The starting design is a nanobody modelled against a DUF3247 family protein from Rhodanobacteraceae, with its CDR2 and CDR3 loops lying across several target strands and the adjoining loops. Every structure and outcome here is computed, and nothing comes from binding measurements.

Target: MGRIAEKVYTDPRDVARLERFVEELAINARVRVHTTSGVVEGVVMVTPTVQVFRDAADNEGINGTVKLEDARQPGWSGLVWLGDIERVEHLDSVTIGATRA

Starting design: EVQLVESGGGLVQPGGSLRLSCAASGFTVSKYTIGWFRQAPGQEREFVALITGGWGRTDYSDSAKGRFTISRDNAKNTVYLQMNSLKPEDTGVYFCAANRDLFPRREPEDYDYWGQGTQVTVSS

The predicted pose of the binder on its target:
């Protein structure tokens, strides 16, 4: 069963870019995600995966979503399309060098 | 050049309706959270309603719920605030504002761009 996405990707370079974002978005990571449609600062709730989707013209391709909980309003969450991500900043740098592994 | 221009304000009797417009230039409204705020004389700016960028989520203050509706027309790059069942306490200057946060933000300090405002007066 296919899912619907506004954008789908078939070029291996685009798919590799999406997979690199998956690697940056580990569960519980605190991140700031810059997208074509805005910025979200949040905590990754579920490790994202790339999946097969269809667009409005019934073209098949690859995309994915990441679910983020709002850093400022616990319990608020939203989905960000991996294909819309421009870059990911990790906000856990304050804990780098702490006793926590 | 980023600009937000409000229009549609005016004088209306209690129970009446007005539709405010927030026309944007220099950026695409669907990529920004657009909020409406109002300010009565001697008061701080008060959140009224918002629509988020990519997610298109709406949020309303308690006083606006059930009476006001925010909407977005991407072809016209404009956000609207339909205000029904207006009351004297709705009187004030209404501002639209924009920010890039995808989550709803109700605080004026979270908004980077502001219009100059349009006056709404609800008086018998």
């Amino acid at each position: 069963m296919g899912r619907i996405a506004e954008k789908v990707y078939t070029d291996p370079r685009d798919v590799a870019r999406l997979e690199r974002f998956v690697e940056e978005l580990a569960i519980n990571a605190r991140v700031r995600v810059h997208t074509t449609s805005g910025v979200v600062e949040g905590v990754v709730m579920v490790t994202p995966t790339v999946q097969v989707f269809r667009d409005a013209a019934d073209n098949e391709g690859i995309n994915g979503t990441v679910k983020l909980e709002d850093a400022r309003q616990p319990g608020w969450s939203g989905l960000v399309w991996l294909g819309d991500i421009e870059r990911v900043e990790h906000l856990d740098s304050v804990t780098i060098g702490a006793t926590r592994a | 050049e980023v600009q937000l221009v409000e229009s549609g304000g005016g004088l209306v009797q209690p129970g009446g309706s007005l539709r405010l417009s927030c026309a944007a230039s220099g950026f695409t409204v669907s990529k920004y959270t657009i909020g409406w705020f109002r300010q009565a004389p001697g008061q701080e700016r008060e959140f009224v309603a918002l629509i988020t960028g990519g997610w298109g989520r709406t949020d309303y203050s308690d006083s606006a719920k059930g009476r006001f509706t925010i909407s977005r027309d991407n072809a016209k790059n404009t956000v609207y605030l339909q205000m029904n069942s207006l009351k004297p306490e709705d009187t004030g200057v209404y501002f639209c504002a924009a920010n890039r946060d995808l989550f709803p933000r109700r605080e004026p300090e979270d908004y980077d761009y502001w219009g100059q405002g349009t006056q709404v007066t609800v008086s018998s």

Numbering is sequential along each chain, not by an antibody scheme, and residues are the binder's unless marked as the target's. Arg100 and Leu102 form backbone hydrogen bonds with target Val39. Trp55, Leu102, Phe103 and Pro104 supply packing, while Arg105 and Asp110 form salt bridges with target Asp70 and Arg72, respectively.

What is the expected outcome of R100N/D110E? Arg100 hydrogen-bonds to the backbone of target Thr35 and Val39, and Asp110 pairs with target Arg72. Predicted binding diminishes, so the starting design remains the running best. Glu110 keeps the salt bridge, but Asn100 loses both hydrogen bonds. That loss may matter, though either substitution could be responsible.

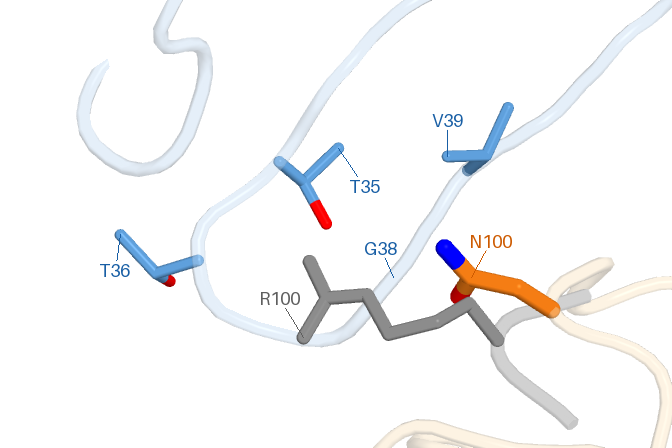
R100N beside target Thr35, Thr36, Gly38 and Val39, with the old side chain gray, the new one orange and the target blue. The close-ups each come from a single predicted structure, whose polar contacts are dashed; the text counts only contacts that most of the models share.

Would W55F/L102V improve on the running best? Trp55 rests on target Gly78 and Leu79, bonding to the latter's backbone, and Leu102 covers target Gly38 to Val40. No, a large setback is predicted. No reliable pose emerges, perhaps because both side chains shrink and phenylalanine lacks tryptophan's hydrogen-bond donor.

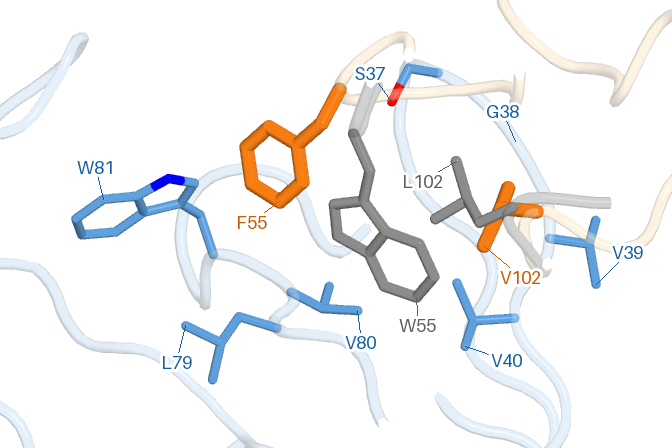
W55F/L102V with target Ser37 to Val40 and Leu79 to Trp81.

Suppose K31S/D101L is introduced, where Lys31 grazes target Thr36 to Gly38 and Asp101 grazes target Val39. What happens? Binding is predicted to improve, and this variant becomes the running best. Ser31 stays peripheral, while Leu101 takes over from Leu102 in packing against target Val39, and Arg57 gains contact with target Trp76. Leucine plausibly suits a valine neighbour better than a carboxylate does, but neither substitution is tested alone.

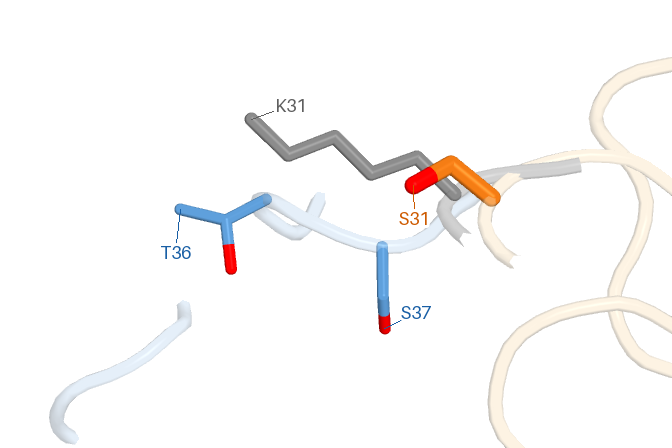
K31S beside target Thr36 and Ser37.

What should we expect from R57L, given that Arg57 lies against target Trp76 and bonds to the backbone of target Ser77? Modelled binding improves, and the substitution is carried forward. Leu57 gives up the hydrogen bond but stays on the tryptophan, and Leu102 again packs against target Val39. Nonpolar contact with the ring seems worth more than the bond.

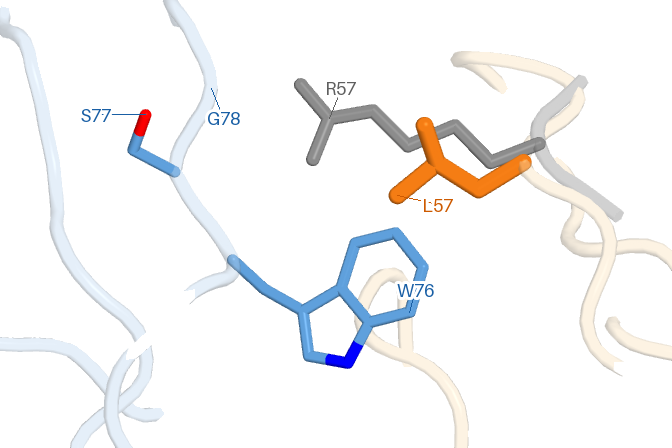
R57L beside target Trp76, Ser77 and Gly78.

Would N99L be a step forward, when Asn99 has no lasting contact with the target? No, it is a large predicted setback. Leu99 makes no lasting contact either, but the backbone bond between Arg100 and target Val39 disappears. Asn99 may help hold CDR3 in shape.

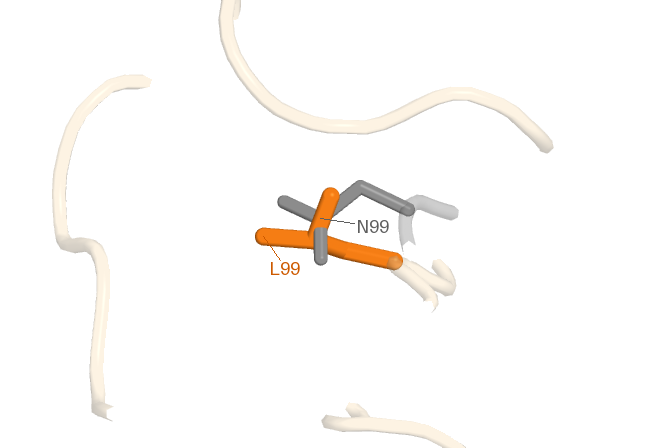
N99L, with no target residue near enough to draw.

Suppose L102H replaces the leucine that covers target Gly38 to Val40 and bonds to target Val39. How does binding respond? It is predicted to weaken sharply. The variant has no dependable pose, but a rigid, polar ring may be a poor match for this largely nonpolar stretch.

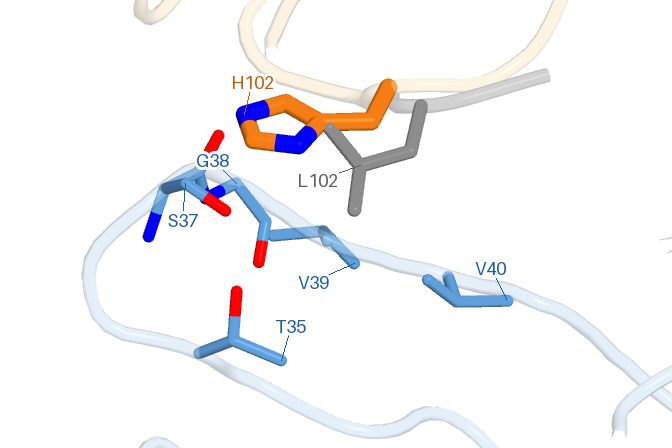
L102H with target Thr35 and Ser37 to Val40.

What is the expected outcome of T58I/R100H? Thr58 only brushes target Trp76, and in the running best Arg100 holds target Val39 backbone to backbone. Predicted binding is about unchanged, and the variant is not adopted. Ile58 remains marginal and His100 keeps the bond, which presumably needs no arginine side chain.

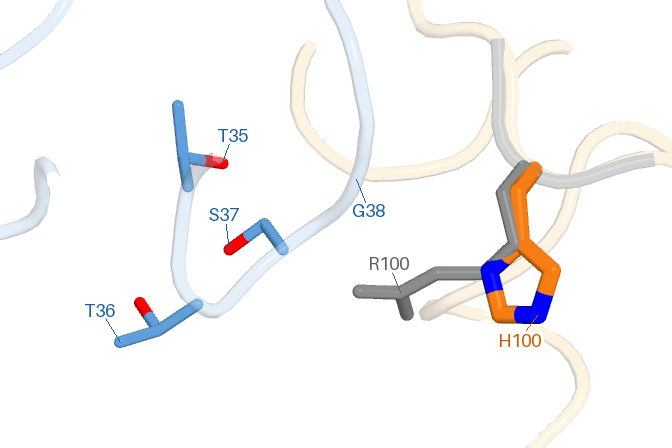
R100H beside target Thr35 to Gly38.

Would switching to L101F/F103H help? Leu101 touches target Val39, and Phe103 sits among target Val40, Glu69, Asp70, Trp76 and Ser77. No, the prediction is a large setback. Both new residues reach target Glu41, which also gains a salt bridge from Arg105. However, His103 lacks the contacts with target Glu69 and Ser77, and Trp55 lets go of target Gly78 and Leu79. These losses apparently outweigh the gains.

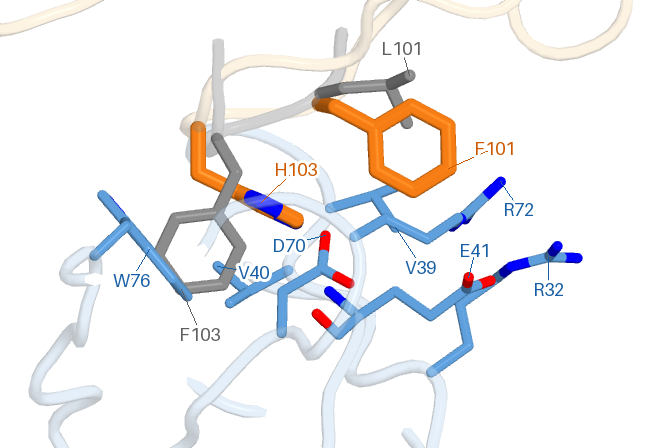
L101F/F103H with target Val39, Val40, Glu41, Asp70 and Trp76.

Suppose D59W replaces Asp59, which just skims target Trp76. What follows? Binding is expected to weaken. Trp59 packs against target Trp76 and Ser77, and Phe47 and Leu50 also reach that tryptophan, but the pose shifts. Leu57 leaves the ring, and Trp55 loses its bond to target Leu79. The added bulk seems to displace existing contacts.

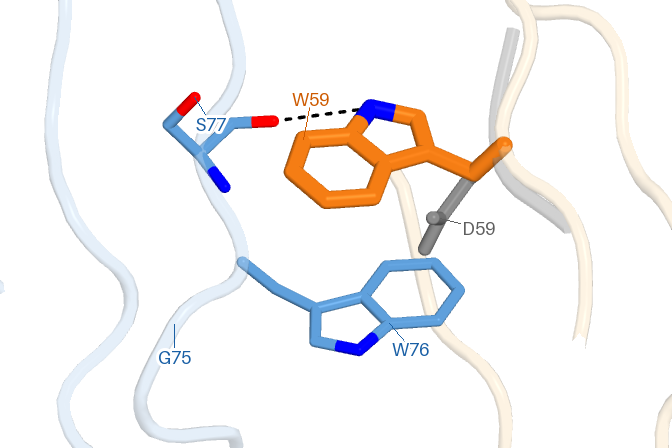
D59W beside target Gly75, Trp76 and Ser77.

What should L102V do alone, in place of the leucine spanning target Gly38 to Val40? Predicted binding falls steeply. Again no trustworthy pose is found, so this substitution is damaging even without W55F. Valine is nonpolar, but probably too short, or branched too near the backbone, to fit.

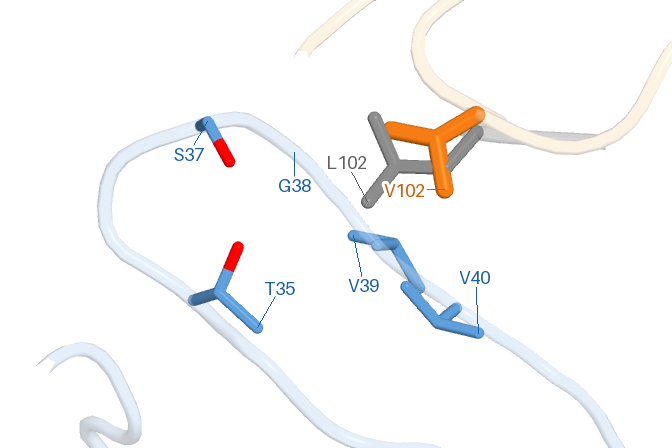
L102V with target Thr35 and Ser37 to Val40.

Would L102Q improve on that leucine and its hold on target Gly38 to Val40? No, computed binding is far worse. In a shifted pose, the Gln102 backbone bonds to target Trp76, and Trp55 leaves target Gly78 and Leu79. New salt bridges from Arg100 to target Glu6 and Asp84 do not compensate. Glutamine has length, but its amide likely suits the valines poorly.

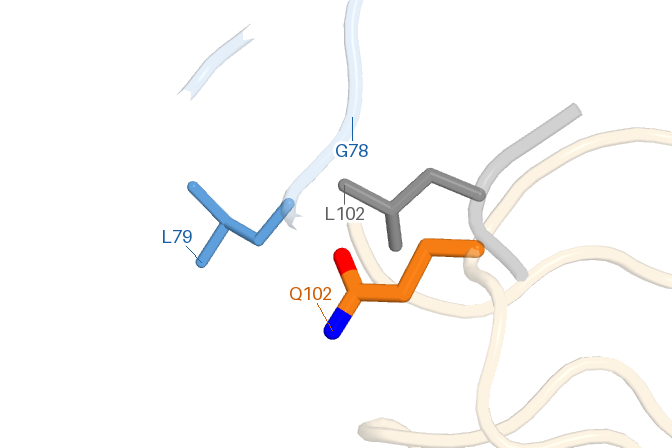
L102Q with target Gly78 and Leu79.

Suppose L102M is introduced over the same stretch, target Gly38 to Val40. What happens to binding? It is predicted to improve, and Met102 joins the running best. It keeps leucine's packing and backbone bond and also reaches target Ser37. Unlike histidine, valine or glutamine, methionine combines reach with nonpolar character, which probably explains the difference.

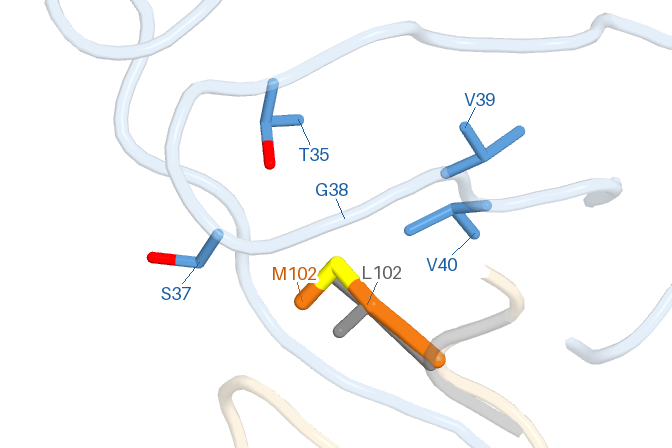
L102M with target Thr35 and Ser37 to Val40.

What is the expected outcome of P104D? Pro104 lies against target Trp76, and its backbone bonds to target Gln73. Predicted binding drops heavily. No pose can be assigned with confidence. Aspartate may both loosen the loop and put a charge where proline's ring met an aromatic surface.

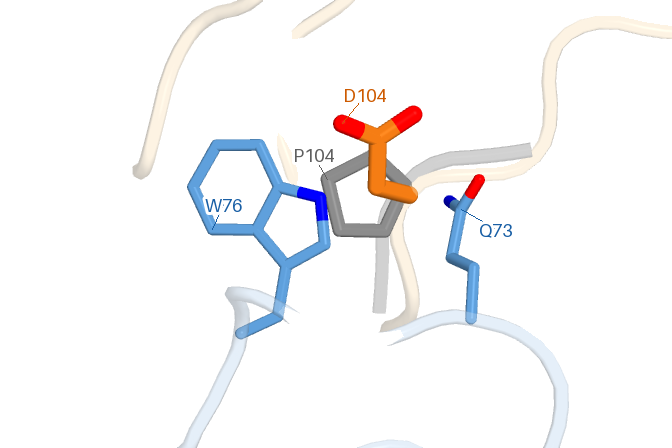
P104D with target Gln73 and Trp76.

Would S31R/P104L beat the running best, in which Ser31 now packs against target Ser37 and Pro104 against target Trp76? No, a severe setback is predicted. There is no reliable pose to inspect. Arginine could crowd the target loop, or losing proline could unsettle CDR3, and this variant cannot separate the two.

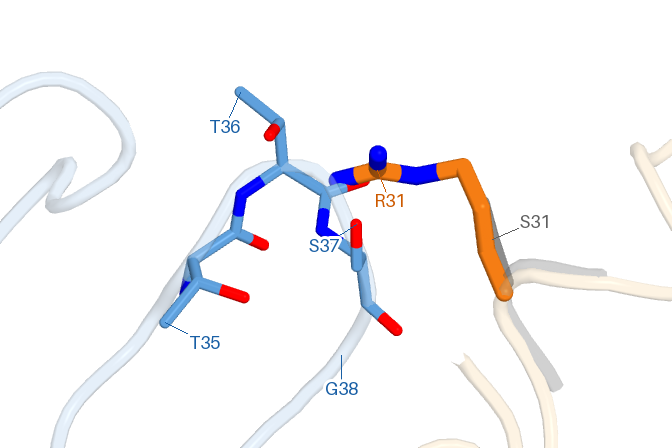
S31R with target Thr35 to Gly38.

Suppose F103Y adds a hydroxyl to the ring lodged among target Val40, Glu69, Asp70, Trp76 and Ser77. What is the effect? Binding is predicted to weaken greatly. Yet Tyr103 keeps those neighbours and adds hydrogen bonds to the backbone of target Leu68 and Gly78. The contacts do not explain the result, though burying a hydroxyl may carry a cost.

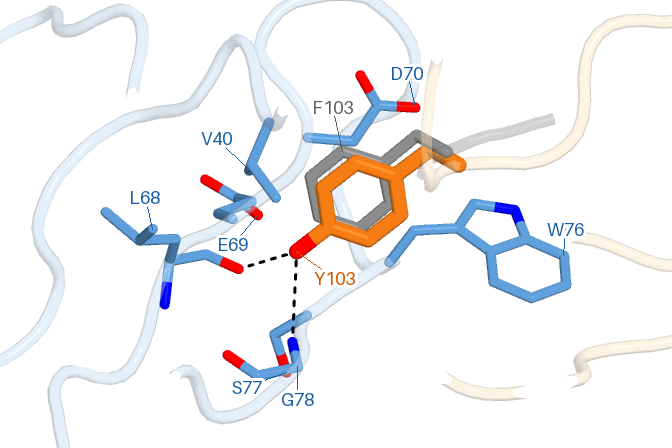
F103Y with target Val40, Leu68 to Asp70 and Trp76 to Gly78.

What should we expect when F103W replaces Phe103 in that same site, between target Val40 and Trp76? Modelled binding is much diminished. Trp103 reaches target Leu68 and Gly78 but loses target Glu69, Trp76 and Ser77. The pose shifts, and Trp55 comes off target Leu79 and Val80. Together with F103Y, this suggests little room beyond a phenyl ring.

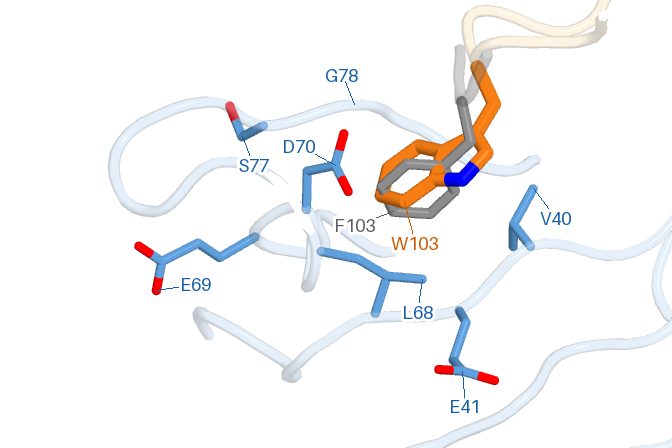
F103W with target Val40, Leu68 to Asp70, Ser77 and Gly78.

Would D110E alone be an improvement, given that Asp110 pairs with target Arg72? No, it is a major predicted setback. The salt bridge survives, but the pose moves: Met102 now bonds to the backbone of target Leu79, and Trp55 leaves target Val40 and Gly78. The longer acid may keep its partner at the expense of the surrounding fit, so it may also have contributed to the R100N/D110E result.

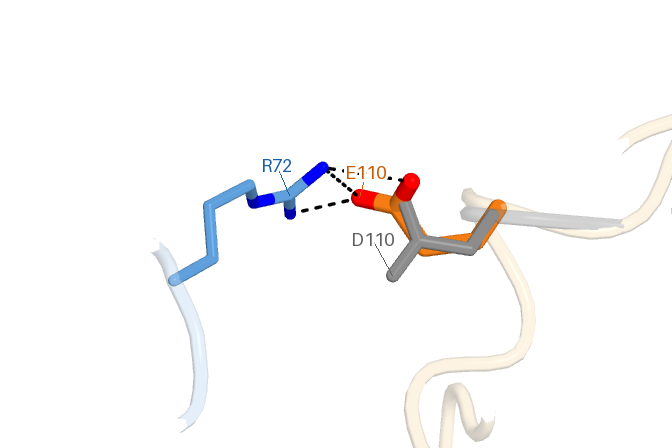
D110E with target Arg72.

Suppose P104M replaces the proline that meets target Gln73 and Trp76. How does binding fare? It is expected to weaken markedly. Met104 still touches the tryptophan, but in a different pose and without the bond to target Gln73. Since no variant lacking Pro104 holds up, its backbone constraint probably matters beyond its nonpolar surface.

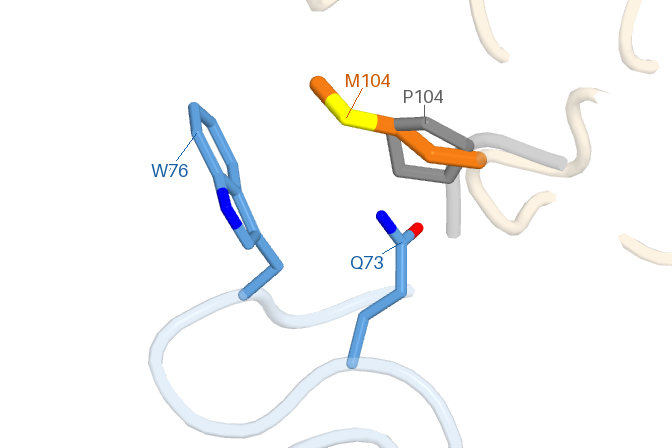
P104M with target Gln73 and Trp76.

The best design overall is K31S/R57L/D101L/L102M, which is predicted to bind far better than the start and has a confidently modelled interface.

Final design: EVQLVESGGGLVQPGGSLRLSCAASGFTVSSYTIGWFRQAPGQEREFVALITGGWGLTDYSDSAKGRFTISRDNAKNTVYLQMNSLKPEDTGVYFCAANRLMFPRREPEDYDYWGQGTQVTVSS

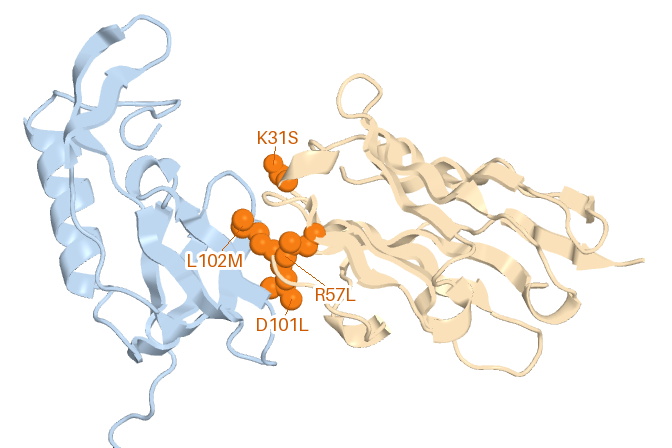
The final complex, with the target pale blue, the binder pale orange and side chains that differ from the start as orange spheres.

The predictions favor a binder whose backbone at positions 100 and 102 bonds to target Val39, with nonpolar packing around it. Position 102 does best with methionine, followed by leucine, while position 100 appears to accept arginine or histidine. Ser31 and Leu101 are favored as a pair. Around target Trp76, the preferred side chains are leucine at 57, a plain phenyl ring at 103 and proline at 104. Trp55 stays against target Gly78 and Leu79 in every adopted design, as do the salt bridges from Arg105 and Asp110 to target Asp70 and Arg72.

The predictions argue against short or polar residues at 102, other aromatic rings at 103, replacing Pro104, leucine at 99, tryptophan at 59 and a longer acid at 110. They also suggest that new contacts are a poor bargain when they dislodge the existing ones.